User: The target is an IPExxxVDY family protein from Robiginitalea.

Target sequence: MGATLNIWEDLLQDTTFGLFAIHSQLEDYALAYALNQACSIKLRRLREDLELDRQVNFPLFQYKDEANQREWTLVRNSGISTGAGPAAGLFPDEPSHRRHYLIPEKKEVDYFLKLDGEDGEQKLVARLLSVEKIITAYRLEASELKSKQNLIF

Starting binder sequence: GDDDDDDDEEEKEEYIRKIMELIYEIKIIMMKRAEKNPDDYEEAEELIEQMRMMLEFAKRTRRKEVLKKIIRKLLELLDILRSQ

Modelled complex:
Amino acid sequence: MGATLNIWEDLLQDTTFGLFAIHSQLEDYALAYALNQACSIKLRRLREDLELDRQVNFPLFQYKDEANQREWTLVRNSGISTGAGPAAGLFPDEPSHRRHYLIPEKKEVDYFLKLDGEDGEQKLVARLLSVEKIITAYRLEASELKSKQNLIF
Amino acid sequence: GDDDDDDDEEEKEEYIRKIMELIYEIKIIMMKRAEKNPDDYEEAEELIEQMRMMLEFAKRTRRKEVLKKIIRKLLELLDILRSQ
């Protein structure tokens, strides 16, 4: 019984994908554009955001590379609450929303880049680091994250 | 291209329906066990939440091999539960 009650974790262990952390002050659309040039891909914003708890949205940029059987997904680690308090918008220079993290144990990470499918990323970290406005980038092991269930994007 | 994409979407929908069927059967078994022994209620809730996560993942994935993996794991679980 106990072993079968971990079917979600077993699925994650059986599912092969790459996960990369990116530290950058670029806005999500600017980062997507830079990645498109550096990696020769075509990330574009999906019509629907990743939504947590009905009130937190994470914009998704995605590229399905059918020729190489890969899918690229870029997502910001911090999300903006849509249920702002009464002072929302009164002070344009001040945040009026609560910040939430997709992976709270990695608050220092600005963006995650997920690769589903065939894996060629030995050079990917080097390509990421070639982007001037990327401060640093590195591979993460999703199975070591406490918030691994939030990696479903 | 487009014809192949349409076939993939229909096949994905068939896999999603199969996943929902398997989840339903497992839920029935777990709820019956919890009726007989309330100590099993926590296990039933945990499993139901795991299956919810798997279904949400199945609906978002574009990979048929992931859908097949989910089906295999649900079938394996169902076999185990039926043997108890």

Advisor: The structures here, and every verdict on whether a change helps, harms or maintains binding, come from computation rather than measurement.

User: What do Asp39Lys and Arg63Lys do to the binder?

Advisor: The mutant ranks about level with the start, which stays the running best. The start has no reliable pose, so there are no old contacts to compare. In the mutant, Lys63, in a loop, forms a salt bridge with target Glu71 and lies against Phe153, while Lys39 in helix 2 makes no lasting contact.

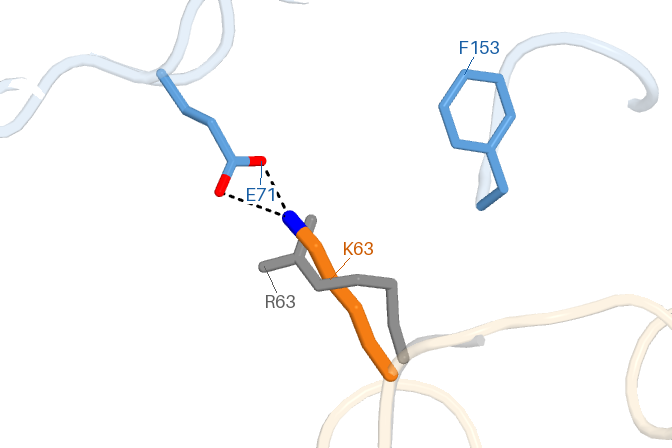
Arg63Lys near target Glu71 and Phe153, with the old binder overlaid on the new pose, the old side chain gray, the new orange and target residues blue. The close-ups each come from a single predicted structure, whose polar contacts are dashed; some don't hold up in repeat predictions, and the text doesn't count them.

User: What about Met53Lys with Thr61Val?

Advisor: This pair far outperforms the start in silico and becomes the running best. Lys53 in helix 2 rests against target Trp8, as lysine's long carbon chain allows, while Val61 in the loop has no steady contact. Either or both could be settling the pose.

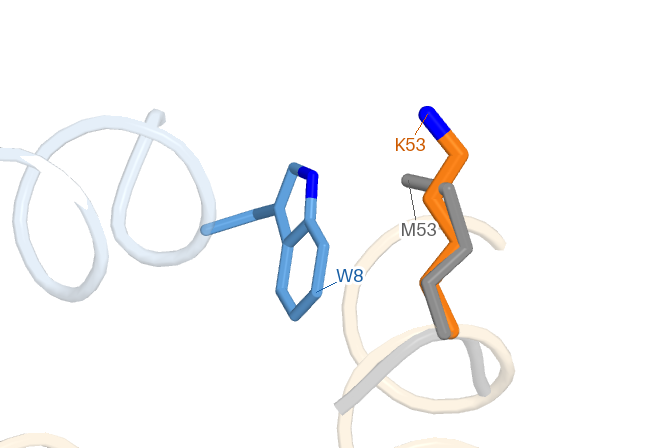
Met53Lys beside target Trp8, with the old binder overlaid on the new pose.

User: And Gln50Ile with Arg63Leu?

Advisor: The mutant ranks lower and is dropped. Gln50 in helix 2 hydrogen-bonds to the target backbone at Leu5, Ile7 and Trp8, whereas isoleucine only packs against Leu5. Leu63 gives up arginine's salt bridges to target Glu71 and Asp116, and binder Lys73 loses its pairing with target Asp10. Losing these polar contacts probably explains the decline.

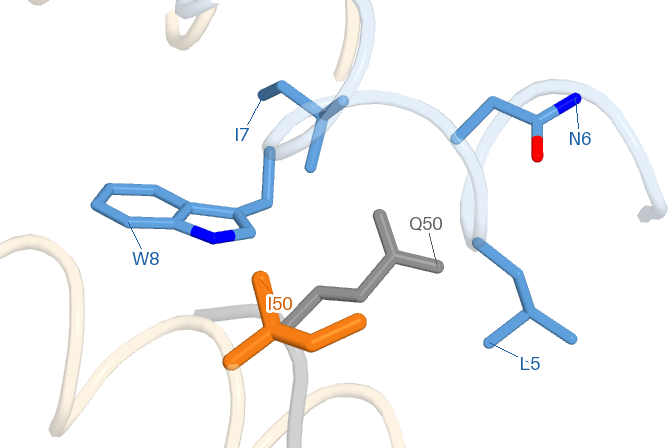
Gln50Ile with target Leu5, Asn6, Ile7 and Trp8.

User: How does Ile70Tyr fare?

Advisor: It underperforms badly in silico, so Ile70 stays. This helix 3 isoleucine sits against target Leu11, and with tyrosine no dependable pose emerges. The larger ring may not fit that hydrophobic contact.

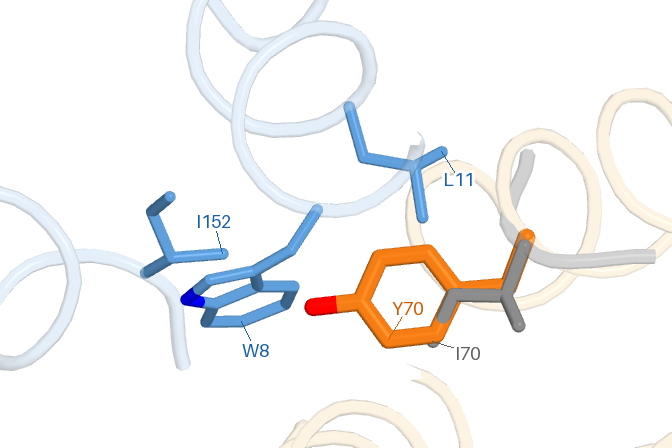
Ile70Tyr with target Trp8, Leu11 and Ile152.

User: What happens with Glu42Arg?

Advisor: The ranking hardly moves, and Glu42 is kept. Neither side chain at this helix 2 position holds on to the target, which may be why reversing the charge matters so little.

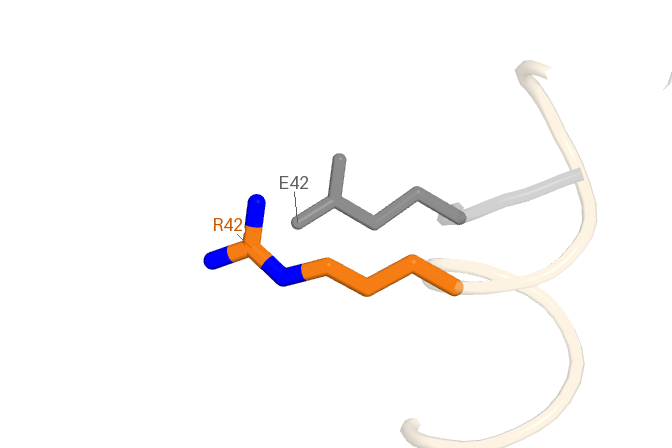
Glu42Arg, with no target residue close enough to draw.

User: And Arg33His with Lys69Tyr?

Advisor: These rank far lower and are discarded. Arg33 in helix 1 only grazes target Met1, but Lys69 in helix 3 packs against target Leu11 and Asp14 and hydrogen-bonds to the Asp14 backbone. The mutant has no reliable pose. Losing Lys69 seems the likelier cause, though neither mutation is tested alone.

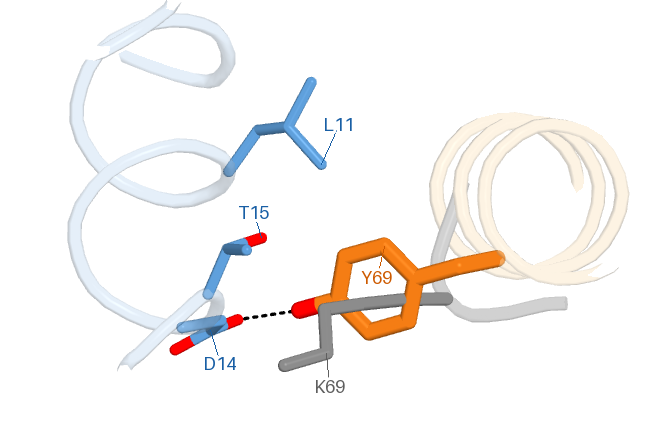
Lys69Tyr with target Leu11, Asp14 and Thr15.

User: What does Leu77Gly do?

Advisor: It outperforms the running best by a wide margin in silico and takes its place. Leu77 in helix 3 presses against target Leu5 and Ile7, which glycine only brushes. Binder Leu81 shifts from target Met1 to Leu5, and binder Arg62 gains contact with target Leu60. Glycine usually destabilizes helices, but here removing the side chain may let the target's N-terminal stretch settle better.

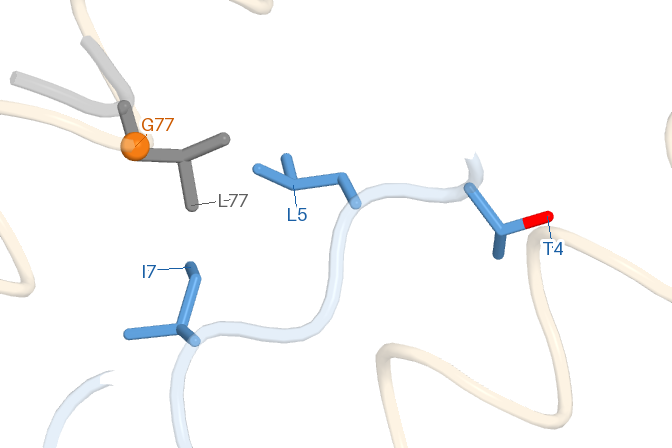
Leu77Gly with target Thr4, Leu5 and Ile7.

User: What about Glu10Arg together with Arg63Lys?

Advisor: The mutant ranks higher and is the new running best. Position 10 in helix 1 has no steady contact before or after. Lys63 keeps arginine's salt bridge to target Glu71 and its packing against Phe153, but loses the bridge to Asp116. The contacts don't explain the gain, and neither mutation can be credited alone.

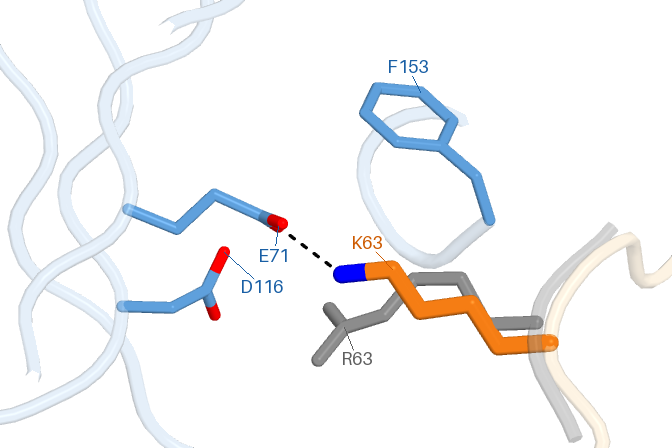
Arg63Lys with target Glu71, Asp116 and Phe153.

User: How about Gln50Met with Leu74Glu?

Advisor: Together they rank far lower, so neither is kept. Met50 lies against target Asn6, Ile7 and Trp8 but cannot reproduce glutamine's backbone hydrogen bonds. Glu74 in helix 3 skims target Ile7 as leucine does, now placing a charge near a hydrophobic group. Binder Leu47, Lys53 and Met54 lose contact with target Ile7, Trp8 and Leu11 respectively, suggesting a disturbed core despite new contacts with target Met1.

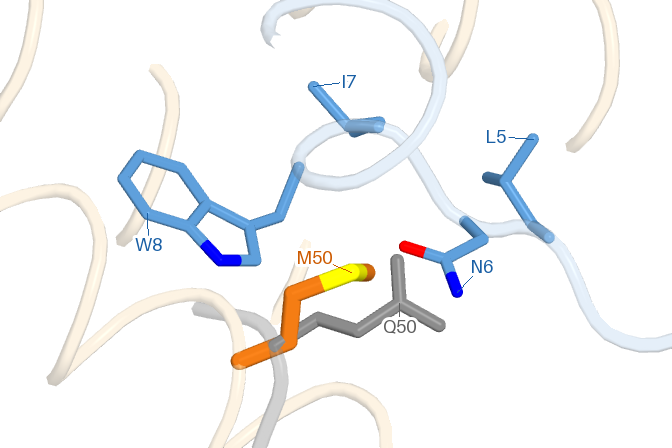
Gln50Met with target Leu5, Asn6, Ile7 and Trp8.

User: And Ile26Leu with Phe57His?

Advisor: This mutant underperforms sharply in silico and is set aside. Position 26 in helix 1 only grazes target Ile7 either way. Phe57 in helix 2 nestles among target Trp8, Leu11, Gln149 and Ile152; histidine adds a hydrogen bond to the Ile152 backbone but loses Leu11. Binder Arg60 also loses its hydrogen bonds to target Gln149 and Asn150. A smaller, polar ring plausibly suits this site poorly, though Leu26 may contribute.

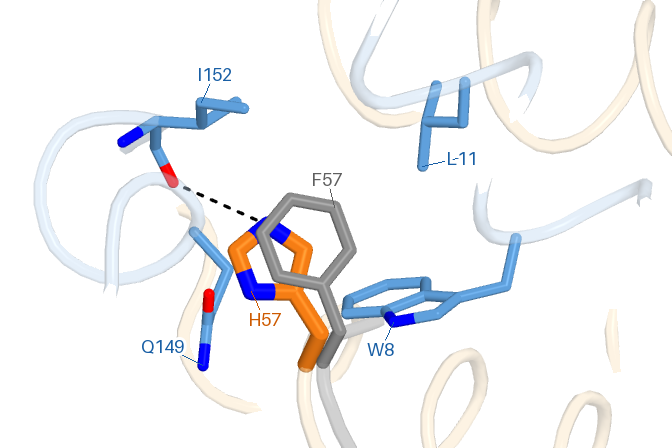
Phe57His with target Trp8, Leu11, Gln149 and Ile152.

User: What comes of Ile71Val with Leu75Ala?

Advisor: They rank about even with the running best, which stands. Neither helix 3 position steadily touches the target, before or after. Binder Lys69 and Arg72 gain salt bridges to target Asp14, without an evident benefit.

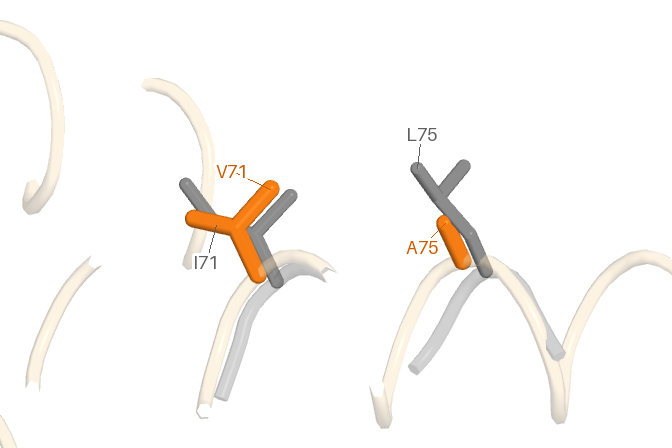
Ile71Val and Leu75Ala, with no target residue in range.

User: And Gly1Ser with Asp5Glu?

Advisor: The ranking is essentially unchanged, and the pair is not adopted. Both sit at the binder's N-terminal end, where neither old nor new residues make lasting target contacts.

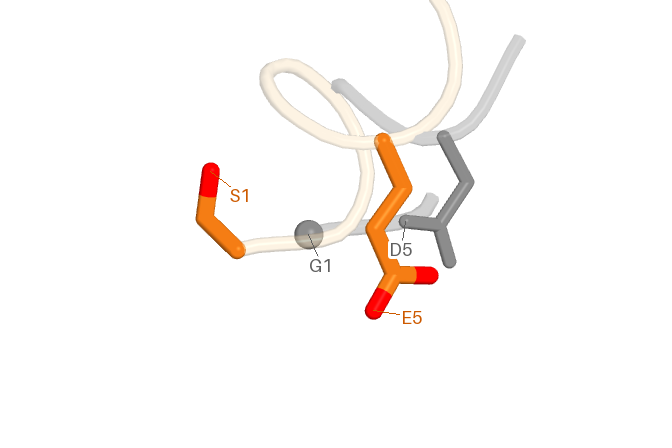
Asp5Glu and Gly1Ser, with no target residue near enough to show.

User: What about Glu9Lys with Glu43Asp?

Advisor: The mutant roughly ties the running best and does not replace it. Position 9 in helix 1 stays out of steady contact, while position 43 in helix 2 trades a faint touch on target Leu5 for one on Met1. A salt bridge appears between binder Asp5 and target Arg47, to little apparent effect.

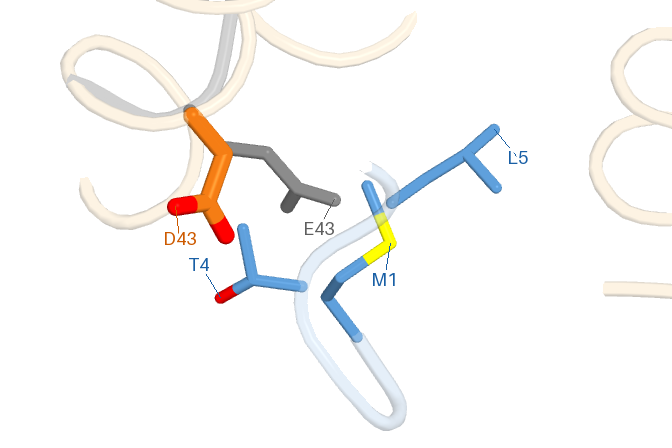
Glu43Asp with target Met1, Thr4 and Leu5.

User: How does Gln50Ser do?

Advisor: It ranks lower, so Gln50 stays. Serine still touches target Trp8 but loses the backbone hydrogen bonds, probably because it is too short to reach. Binder Leu47 also slips off target Ile7. This single mutation shows that glutamine itself matters to the prediction, consistent with the isoleucine and methionine mutants.

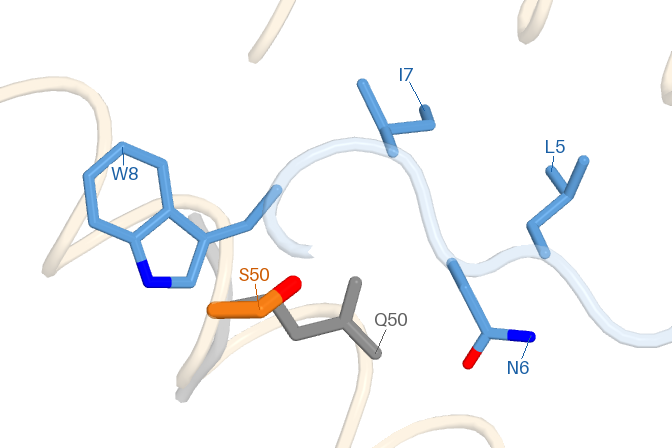
Gln50Ser with target Leu5, Asn6, Ile7 and Trp8.

User: And Lys63Pro with Gly77Lys?

Advisor: The pair ranks far lower and is dropped. Pro63 still meets target Phe153 but forfeits the Glu71 salt bridge. Lys77 only brushes target Ala3 and Ile7, while binder Gln50 loses its hydrogen bonds to the target's Leu5 and Trp8 backbone. Restoring bulk at 77 may displace that stretch, though the mutations' effects can't be separated.

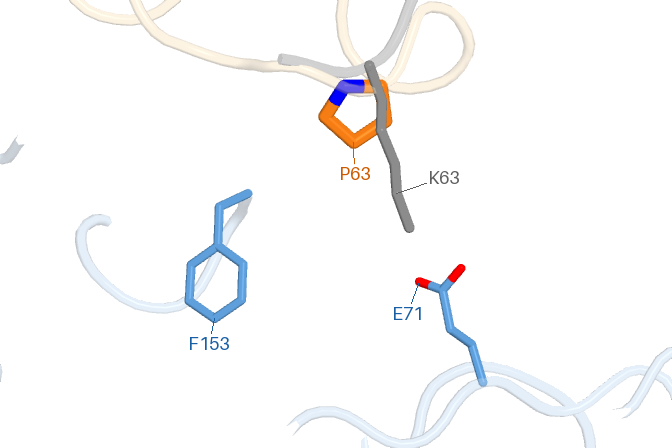
Lys63Pro with target Glu71 and Phe153.

User: What does Asp5Glu do alone?

Advisor: It makes no real difference to the ranking, and Asp5 remains. The longer side chain in helix 1 keeps the same charge and still finds no steady partner on the target.

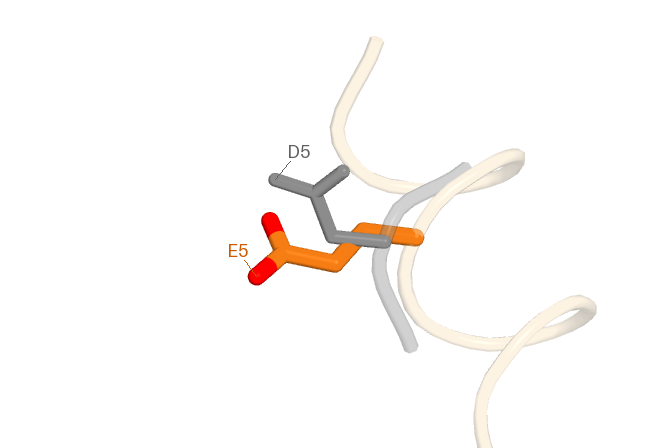
Asp5Glu, with no target residue nearby to draw.

User: And Gly1Ser alone?

Advisor: It ranks about the same, leaving the running best unchanged. Neither glycine nor serine at the binder's tip makes a lasting target contact.

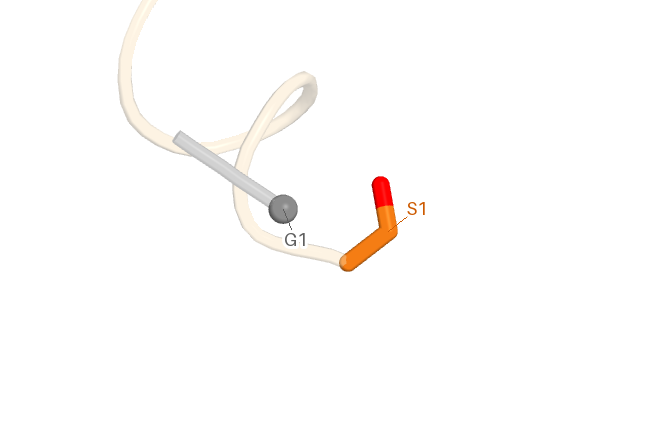
Gly1Ser, with no target residue in range.

User: Which design is best overall, and what does this target want?

Advisor: The best carries Glu10Arg, Met53Lys, Thr61Val, Arg63Lys and Leu77Gly. It ranks far above the start and has a confidently predicted interface.

Its sequence is: GDDDDDDDEREKEEYIRKIMELIYEIKIIMMKRAEKNPDDYEEAEELIEQMRKMLEFAKRVRKKEVLKKIIRKLLEGLDILRSQ

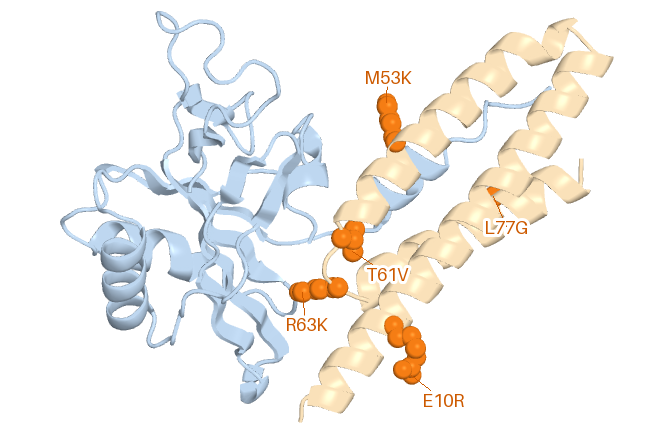
The whole final complex, with the target pale blue, the binder pale orange and side chains that differ from the start as orange spheres.

The predictions favor a hydrophobic face around target Ile7, Trp8 and Leu11, supplied by binder Leu47, Met51, Met54, Phe57 and Ile70 and edged by Lys53. Within it, they favor glutamine at binder position 50 to hydrogen-bond with the target backbone, and glycine over leucine at 77, apparently to leave room.

Around that core, the modelled binder uses long, positively charged side chains: Arg60 at target Gln149 and Asn150, Arg62 at the backbone of target Glu48 and Asp49, Lys63 at target Glu71, and Lys69 and Lys73 by target Asp14.

The predictions argue against shortening Gln50 or making it hydrophobic, and against tyrosine at 70. Less certainly, since these come paired with other mutations, they disfavor histidine at 57, leucine or proline at 63, tyrosine at 69, glutamate at 74 and lysine at 77.